# Refining a nanobody against a winged helix-turn-helix protein

The target is a winged helix-turn-helix domain-containing protein from Acidobacteriota, and the sequence used here may be a single domain of it. The binder, a nanobody, is modelled against a mostly helical site that combines acidic, basic and hydrophobic side chains.

Target sequence: MEIKSTVGETAGKIWHVLSSDGPLTVTQLKKKVNGSSDAVNLALGWLAREDKVDLTQVDKTTVRVHLKS

Starting nanobody: QVQLQESGGGLVQAGGSLRLSCAASGRISSNAVMGWFRQAPGKEREFVAAIYLGSGSTYDADSVKGRFAISRDNAKNTVYLQMNSLKPEDTAVYYCAATRRAFRYDGPEEYAYWGQGTQVTVSS

Predicted structure:
Amino acid sequence: MEIKSTVGETAGKIWHVLSSDGPLTVTQLKKKVNGSSDAVNLALGWLAREDKVDLTQVDKTTVRVHLKS
Amino acid sequence: QVQLQESGGGLVQAGGSLRLSCAASGRISSNAVMGWFRQAPGKEREFVAAIYLGSGSTYDADSVKGRFAISRDNAKNTVYLQMNSLKPEDTAVYYCAATRRAFRYDGPEEYAYWGQGTQVTVSS
């Protein structure tokens, strides 16, 4: 399976979780999304680059993610 | 350029089964999603089922879960929709569709390529 396919599918899972549950921290997303931590990080990078999510640094170790609609 | 052609539609009695096929002409990326949507008269096109070509993962709409199954052949980007335990409310034109790249499976706006549709009619 190609890496791009994994990123796209994982981004879709992230989109569905955020659409259902609202904003979550990266840690919360990783618990809810069935995929590797690396796959989630890559998918978040892609979503942010595509301007589909905002990533907000809440504190030194905590990032919150929400859908841009 | 990609063209999609559905086949296998028809008239069937409630409780019956049909299998739809979708043949693609041209190259569909292994980083794509193929799916089925349906549209009944006066209603909006709704998601039925999808398969991620990269992983083989499948997803079904709640309204067809347990009754319909999407699959693909091993050698080609041909997808099938097995429809069992058919109900009159499954009556619709069924469309095969494909994305350019994987992302969401259930949003019709994500799909770049669409077939012309095949009619499925379920009589009571």
């Amino acid at each position: 399976m190609e890496i791009k396919s994994t990123v796209g599918e994982t981004a879709g899972k992230i989109w569905h979780v955020l659409s259902s549950d609202g904003p979550l921290t990266v840690t919360q997303l990783k618990k809810k999304v069935n995929g590797s931590s690396d796959a989630v990080n890559l998918a978040l990078g892609w979503l942010a680059r595509e301007d589909k999510v905002d990533l907000t640094q809440v504190d030194k170790t905590t990032v919150r993610v929400h859908l841009k609609s | 350029q990609v063209q999609l052609q559905e086949s296998g539609g028809g008239l069937v009695q409630a409780g019956g089964s049909l299998r739809l096929s979708c043949a693609a002409s041209g190259r569909i990326s292994s980083n794509a999603v193929m799916g089925w949507f349906r549209q009944a008269p006066g209603k909006e096109r709704e998601f039925v089922a999808a398969i991620y070509l990269g992983s083989g993962s499948t997803y079904d709409a709640d309204s067809v879960k347990g009754r319909f199954a999407i699959s693909r052949d091993n050698a080609k980007n041909t997808v099938y929709l097995q429809m069992n335990s058919l109900k009159p409310e499954d009556t619709a034109v069924y469309y095969c569709a494909a994305t350019r790249r994987a992302f969401r499976y259930d949003g019709p706006e994500e799909y770049a390529y669409w077939g012309q549709g095949t009619q499925v009619t379920v009589s009571s």

Residues are numbered sequentially along each chain, not by an antibody scheme. At the start, the nanobody's CDR1 loop lies against target K4 and S5, and CDR2 gathers around target E9. CDR3 covers a surface that includes target G12, W15, H16 and W46.

All structures and binding outcomes here are computational estimates, and none has been measured. Each mutant is made from, and compared with, the best design so far, called the reference.

## 1. D to Y at position 106

The first mutant changes D to Y at position 106 in CDR3, and predicted affinity is much lower. In the reference, D106 rests against target H16 and hydrogen bonds to it. The mutant cannot be placed on the target with confidence, so its contacts are unknown. A bulky ring may be a poor substitute for a compact carboxylate beside this histidine.

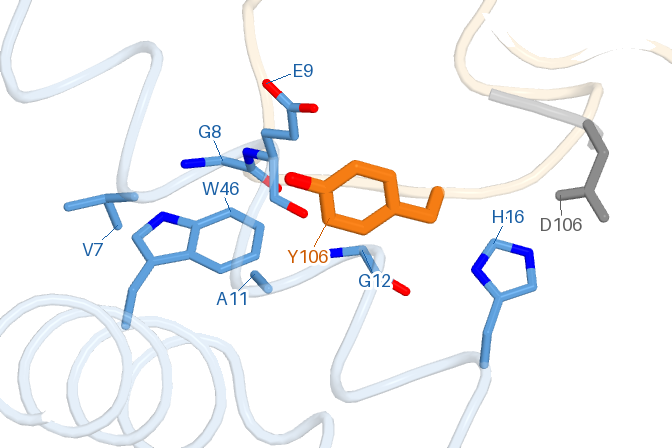
D to Y at position 106, laid onto the reference pose near target G12, H16 and W46, with the old side chain gray, the new one orange and target residues blue. These views use one predicted model apiece and draw its polar contacts as dashes; the text follows the consensus of the predictions, so the two can differ.

## 2. Y to Q at position 52

With Y to Q at position 52 in CDR2, the modelled interface deteriorates sharply. Y52 lies against target E9, whereas the glutamine mutant has no reliable binding geometry. Glutamine is polar but lacks the broad, rigid ring, which may be needed here.

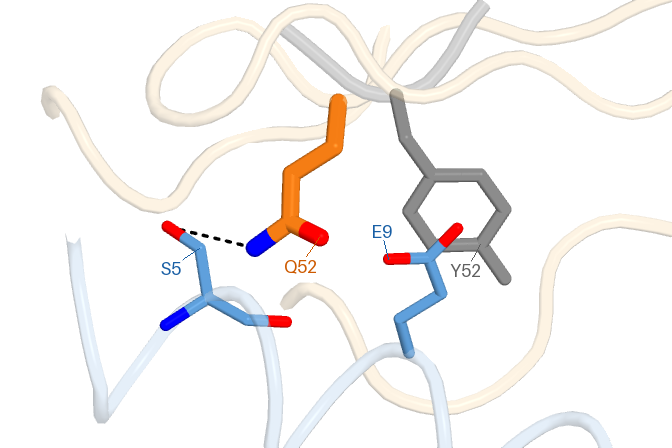
Y to Q at position 52, with target S5 and E9.

## 3. S to D at position 57

Predicted affinity is lower after S to D at position 57 in CDR2. S57 hydrogen bonds to target E9. Aspartate instead brings a negative charge close to that glutamate, and the repulsion probably outweighs its new salt bridge to target K13. Binder Y59 also loses its hydrogen bond to E9, binder N31 leaves target K4, and binder A102 shifts from target G8 to E9.

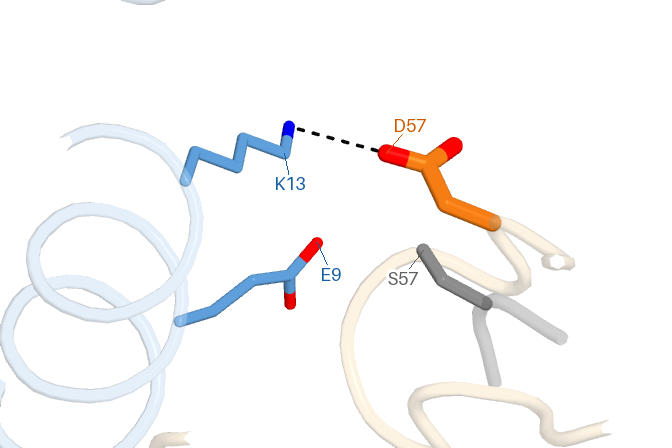
S to D at position 57, with target E9 and K13.

## 4. R to I at position 104

Changing R to I at position 104 in CDR3 makes the modelled interface deteriorate greatly. Both side chains lie against target W15, and the only contact lost is between binder N31 and target K4, so the contacts hardly explain so large a drop. Arginine's flat, charged tip can interact favorably with a tryptophan ring, which isoleucine may be unable to match.

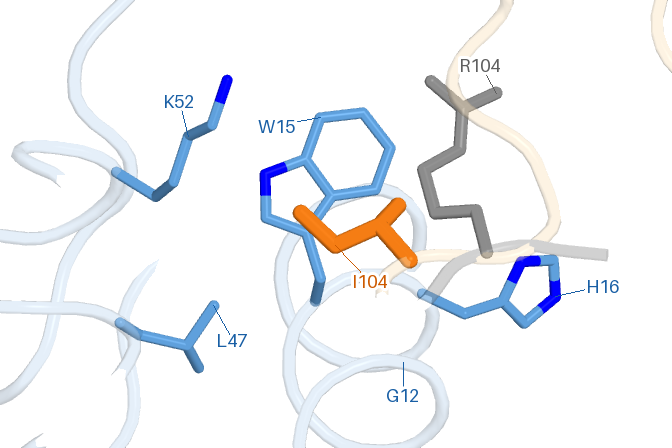
R to I at position 104, with target G12, W15, H16, L47 and K52.

## 5. R to Q at position 104

The edit R to Q at position 104 gives much lower predicted affinity. No dependable placement emerges to show what becomes of the contact with target W15. Since neither a hydrophobic nor a neutral polar replacement serves, arginine's charge or reach probably matters.

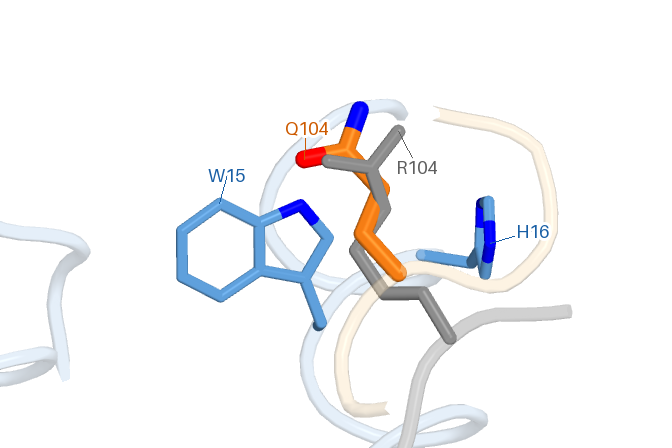
R to Q at position 104, with target W15 and H16.

## 6. S to L at position 30

With S to L at position 30 in CDR1, the modelled interface improves. Serine only grazes target E2 and S5, and leucine only grazes S5, so direct contacts do not account for the gain. An effect on the loop's shape is possible. This mutant becomes the reference, and L30 is carried forward.

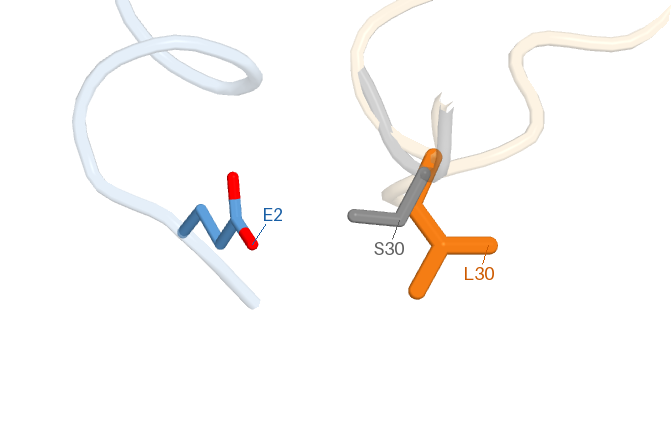
S to L at position 30, with target E2.

## 7. D to Q at position 106

The next mutant changes D to Q at position 106, and predicted affinity is lower. Glutamine makes no lasting contact with the target, whereas aspartate hydrogen bonds to H16. A salt bridge that the reference makes between binder R101 and target E50 also disappears. Together with the tyrosine mutant, this suggests that H16 prefers a short, acidic partner.

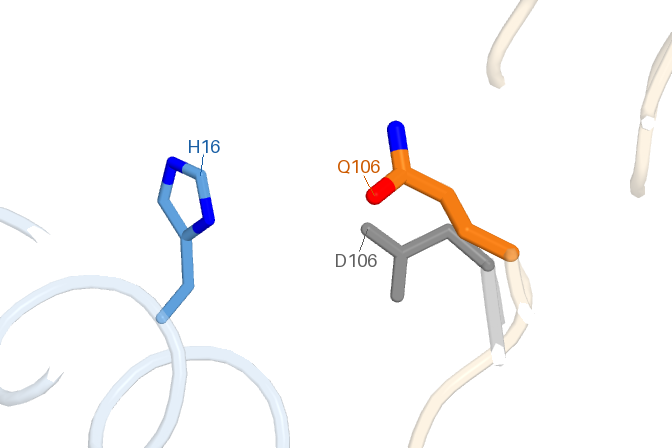
D to Q at position 106, with target H16.

## 8. F to I at position 103

After F to I at position 103 in CDR3, the modelled interface deteriorates severely. F103 nestles among target A11, G12, W15, W46, L47 and K52, a largely hydrophobic patch. The mutant's placement is uncertain, but the smaller, branched isoleucine probably cannot cover this surface as a flat ring does.

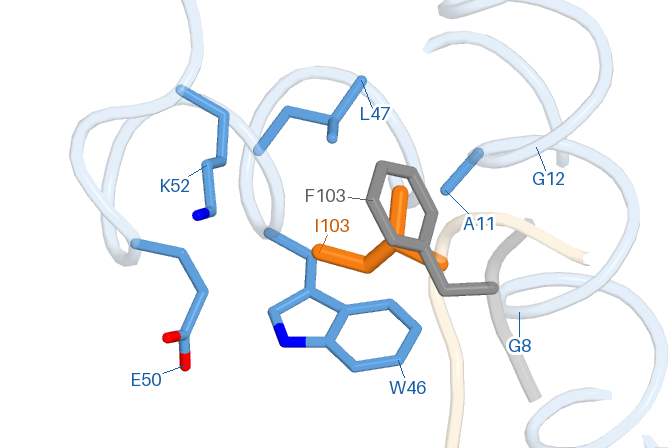
F to I at position 103, with target A11, G12, W46, L47 and K52.

## 9. G to Y at position 54

Changing G to Y at position 54 in CDR2 gives higher predicted affinity. Glycine scarcely reaches target M1 and S5. Tyrosine lies against M1, E2 and S5 and hydrogen bonds to the backbone of M1 and E2. Binder L30 and N31 gain backbone hydrogen bonds to target S5, although binder S55 loses contact with M1.

The large side chain appears to bridge a gap to the target's N-terminus, where backbone groups are available for hydrogen bonding. The reference now carries both L30 and Y54.

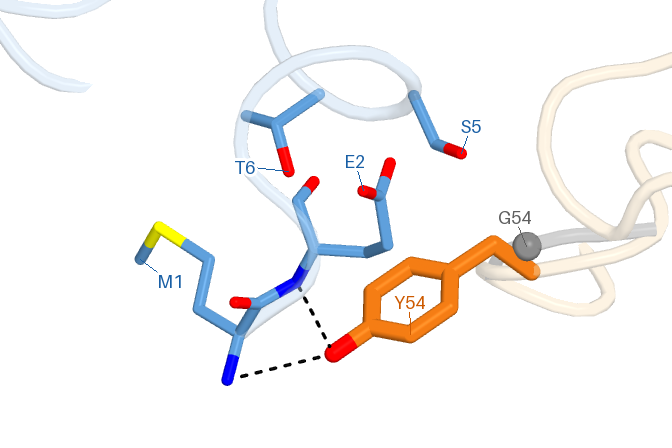
G to Y at position 54, with target M1, E2, S5 and T6.

## 10. F to P at position 103

The edit F to P at position 103 leaves predicted affinity far lower. No trustworthy model of the bound mutant results. Proline removes the aromatic ring that meets target W15, W46 and L47, and its constrained backbone may also distort CDR3.

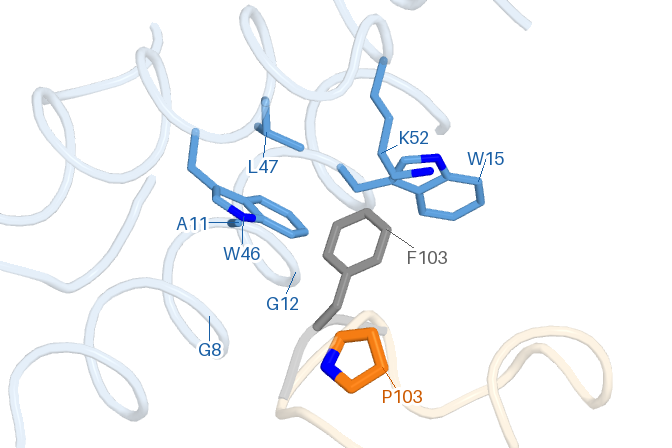
F to P at position 103, laid onto the reference pose, with target A11, G12, W15, W46, L47 and K52.

## 11. Y to F at position 52

With Y to F at position 52, the modelled interface deteriorates greatly. The edit removes only a hydroxyl from the side chain lying against target E9, yet the mutant has no well-defined position on the target. The hydroxyl therefore seems important, although the reference shows no hydrogen bond from it to the target that would explain why.

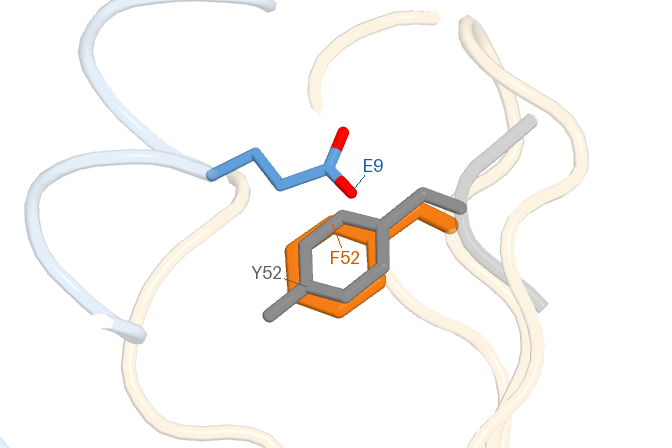
Y to F at position 52, with target E9.

## 12. F to Y at position 103

For F to Y at position 103, predicted affinity is lower. Tyrosine touches the same target residues as phenylalanine, so the contacts alone give no reason. Placing a polar hydroxyl in a hydrophobic patch may carry a cost. The loss is milder than with isoleucine or proline, consistent with a preference for an aromatic ring.

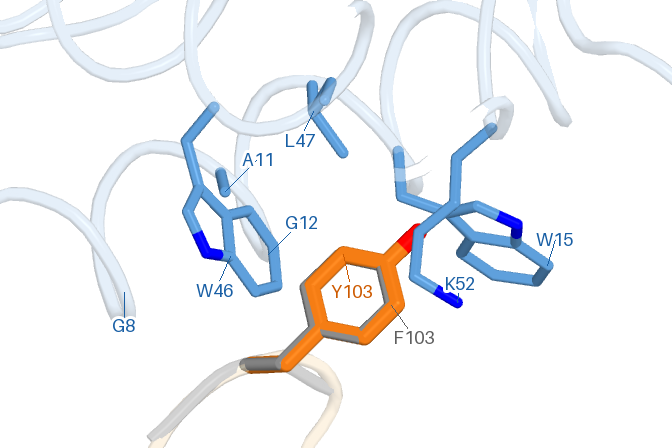
F to Y at position 103, with target A11, G12, W15, W46, L47 and K52.

## 13. R to N at position 101

This mutant changes R to N at position 101 in CDR3, and the modelled interface deteriorates. R101 lies against target W46 and forms a salt bridge with E50. Asparagine keeps no consistent target contact, probably because it is short and uncharged. The backbone hydrogen bonds from binder L30 and N31 to target S5 are lost too.

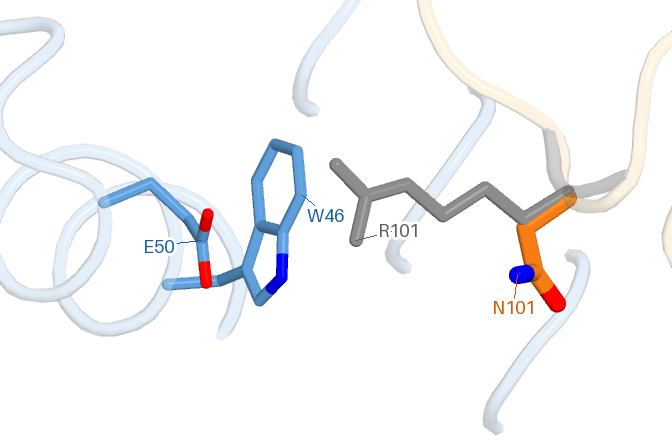
R to N at position 101, with target W46 and E50.

## 14. S to I at position 57

After S to I at position 57, predicted affinity is lower. Isoleucine gives up serine's hydrogen bond to target E9 and merely brushes K13. Binder Y54 and S55 gain backbone hydrogen bonds to E9, and binder A102 comes to rest against it, but these apparently do not compensate. Both replacements tried here lack serine's hydroxyl, which suggests that a small hydrogen bond donor suits the position.

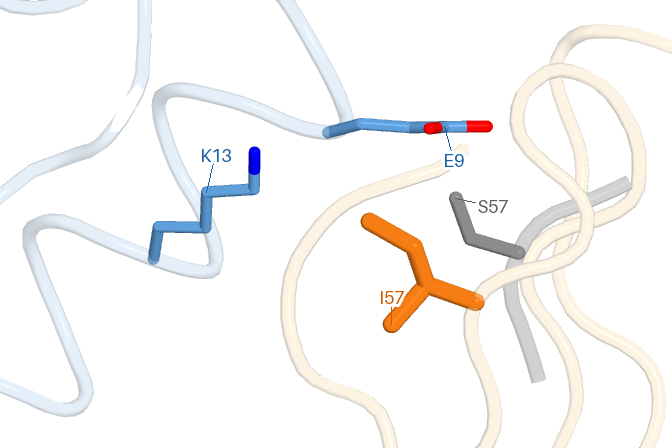
S to I at position 57, with target E9 and K13.

## 15. Y to E at position 52

Changing Y to E at position 52 makes the modelled interface deteriorate steeply. The mutant's contacts cannot be read reliably, but an acid replacing the ring beside target E9 could be repelled. Charge is unlikely to be the whole explanation, because neutral glutamine and phenylalanine also fare badly. The position seems to need ring and hydroxyl together.

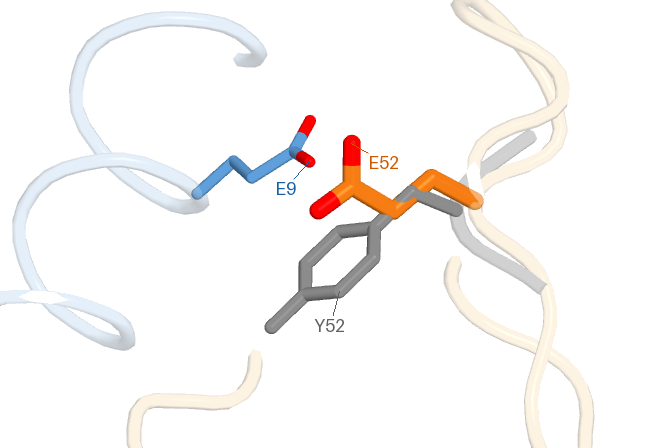
Y to E at position 52, laid onto the reference pose, with target E9.

## 16. Y to S at position 54

With Y to S at position 54, predicted affinity is much lower. Serine hydrogen bonds to target S5 but loses tyrosine's packing and its hydrogen bonds to the backbone of M1 and E2. Binder L30 and N31 lose their backbone hydrogen bonds to S5, and N31 separates from target K4. This supports the idea that tyrosine both reaches the N-terminus and helps seat CDR1.

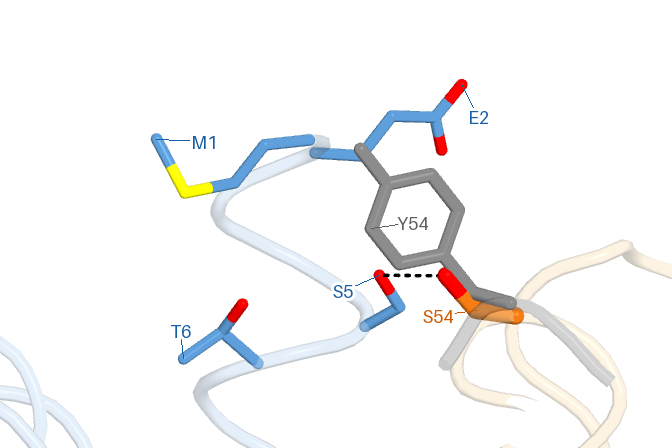
Y to S at position 54, with target M1, E2, S5 and T6.

## The final design and what the target wants

The best design carries S to L at position 30 and G to Y at position 54. Its predicted affinity is higher than the starting nanobody's, and its interface is modelled with moderate confidence.

Final nanobody: QVQLQESGGGLVQAGGSLRLSCAASGRISLNAVMGWFRQAPGKEREFVAAIYLYSGSTYDADSVKGRFAISRDNAKNTVYLQMNSLKPEDTAVYYCAATRRAFRYDGPEEYAYWGQGTQVTVSS

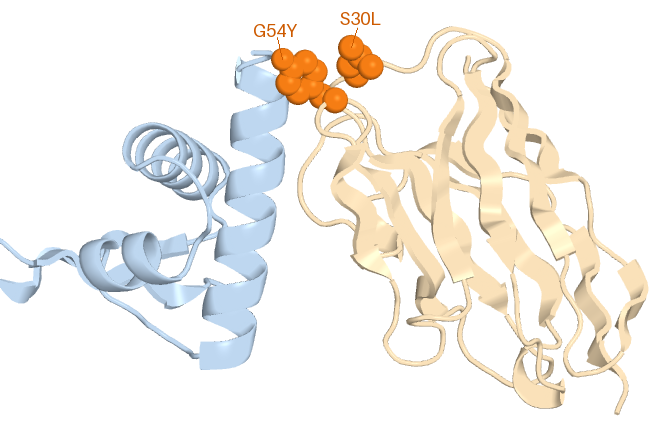
The whole final complex, with the target pale blue, the binder pale orange and the side chains that differ from the start as orange spheres.

In CDR3, the predictions favor phenylalanine at position 103, covering the hydrophobic patch around target W15, W46 and L47. Charged residues flank it: arginine at 101 for target W46 and E50, arginine at 104 against W15, and aspartate at 106 for H16.

In CDR2, they favor tyrosine at 52 and serine at 57 beside target E9, with tyrosine at 54 extending to target M1 and E2. In CDR1, leucine is preferred to serine at 30, for reasons the contacts leave open.

The predictions argue against placing acids near target E9, replacing the charged CDR3 residues with neutral ones, or removing the aromatic rings at 52, 54 and 103. Even a hydroxyl appears to matter: they favor keeping it at position 52 and leaving it off at position 103.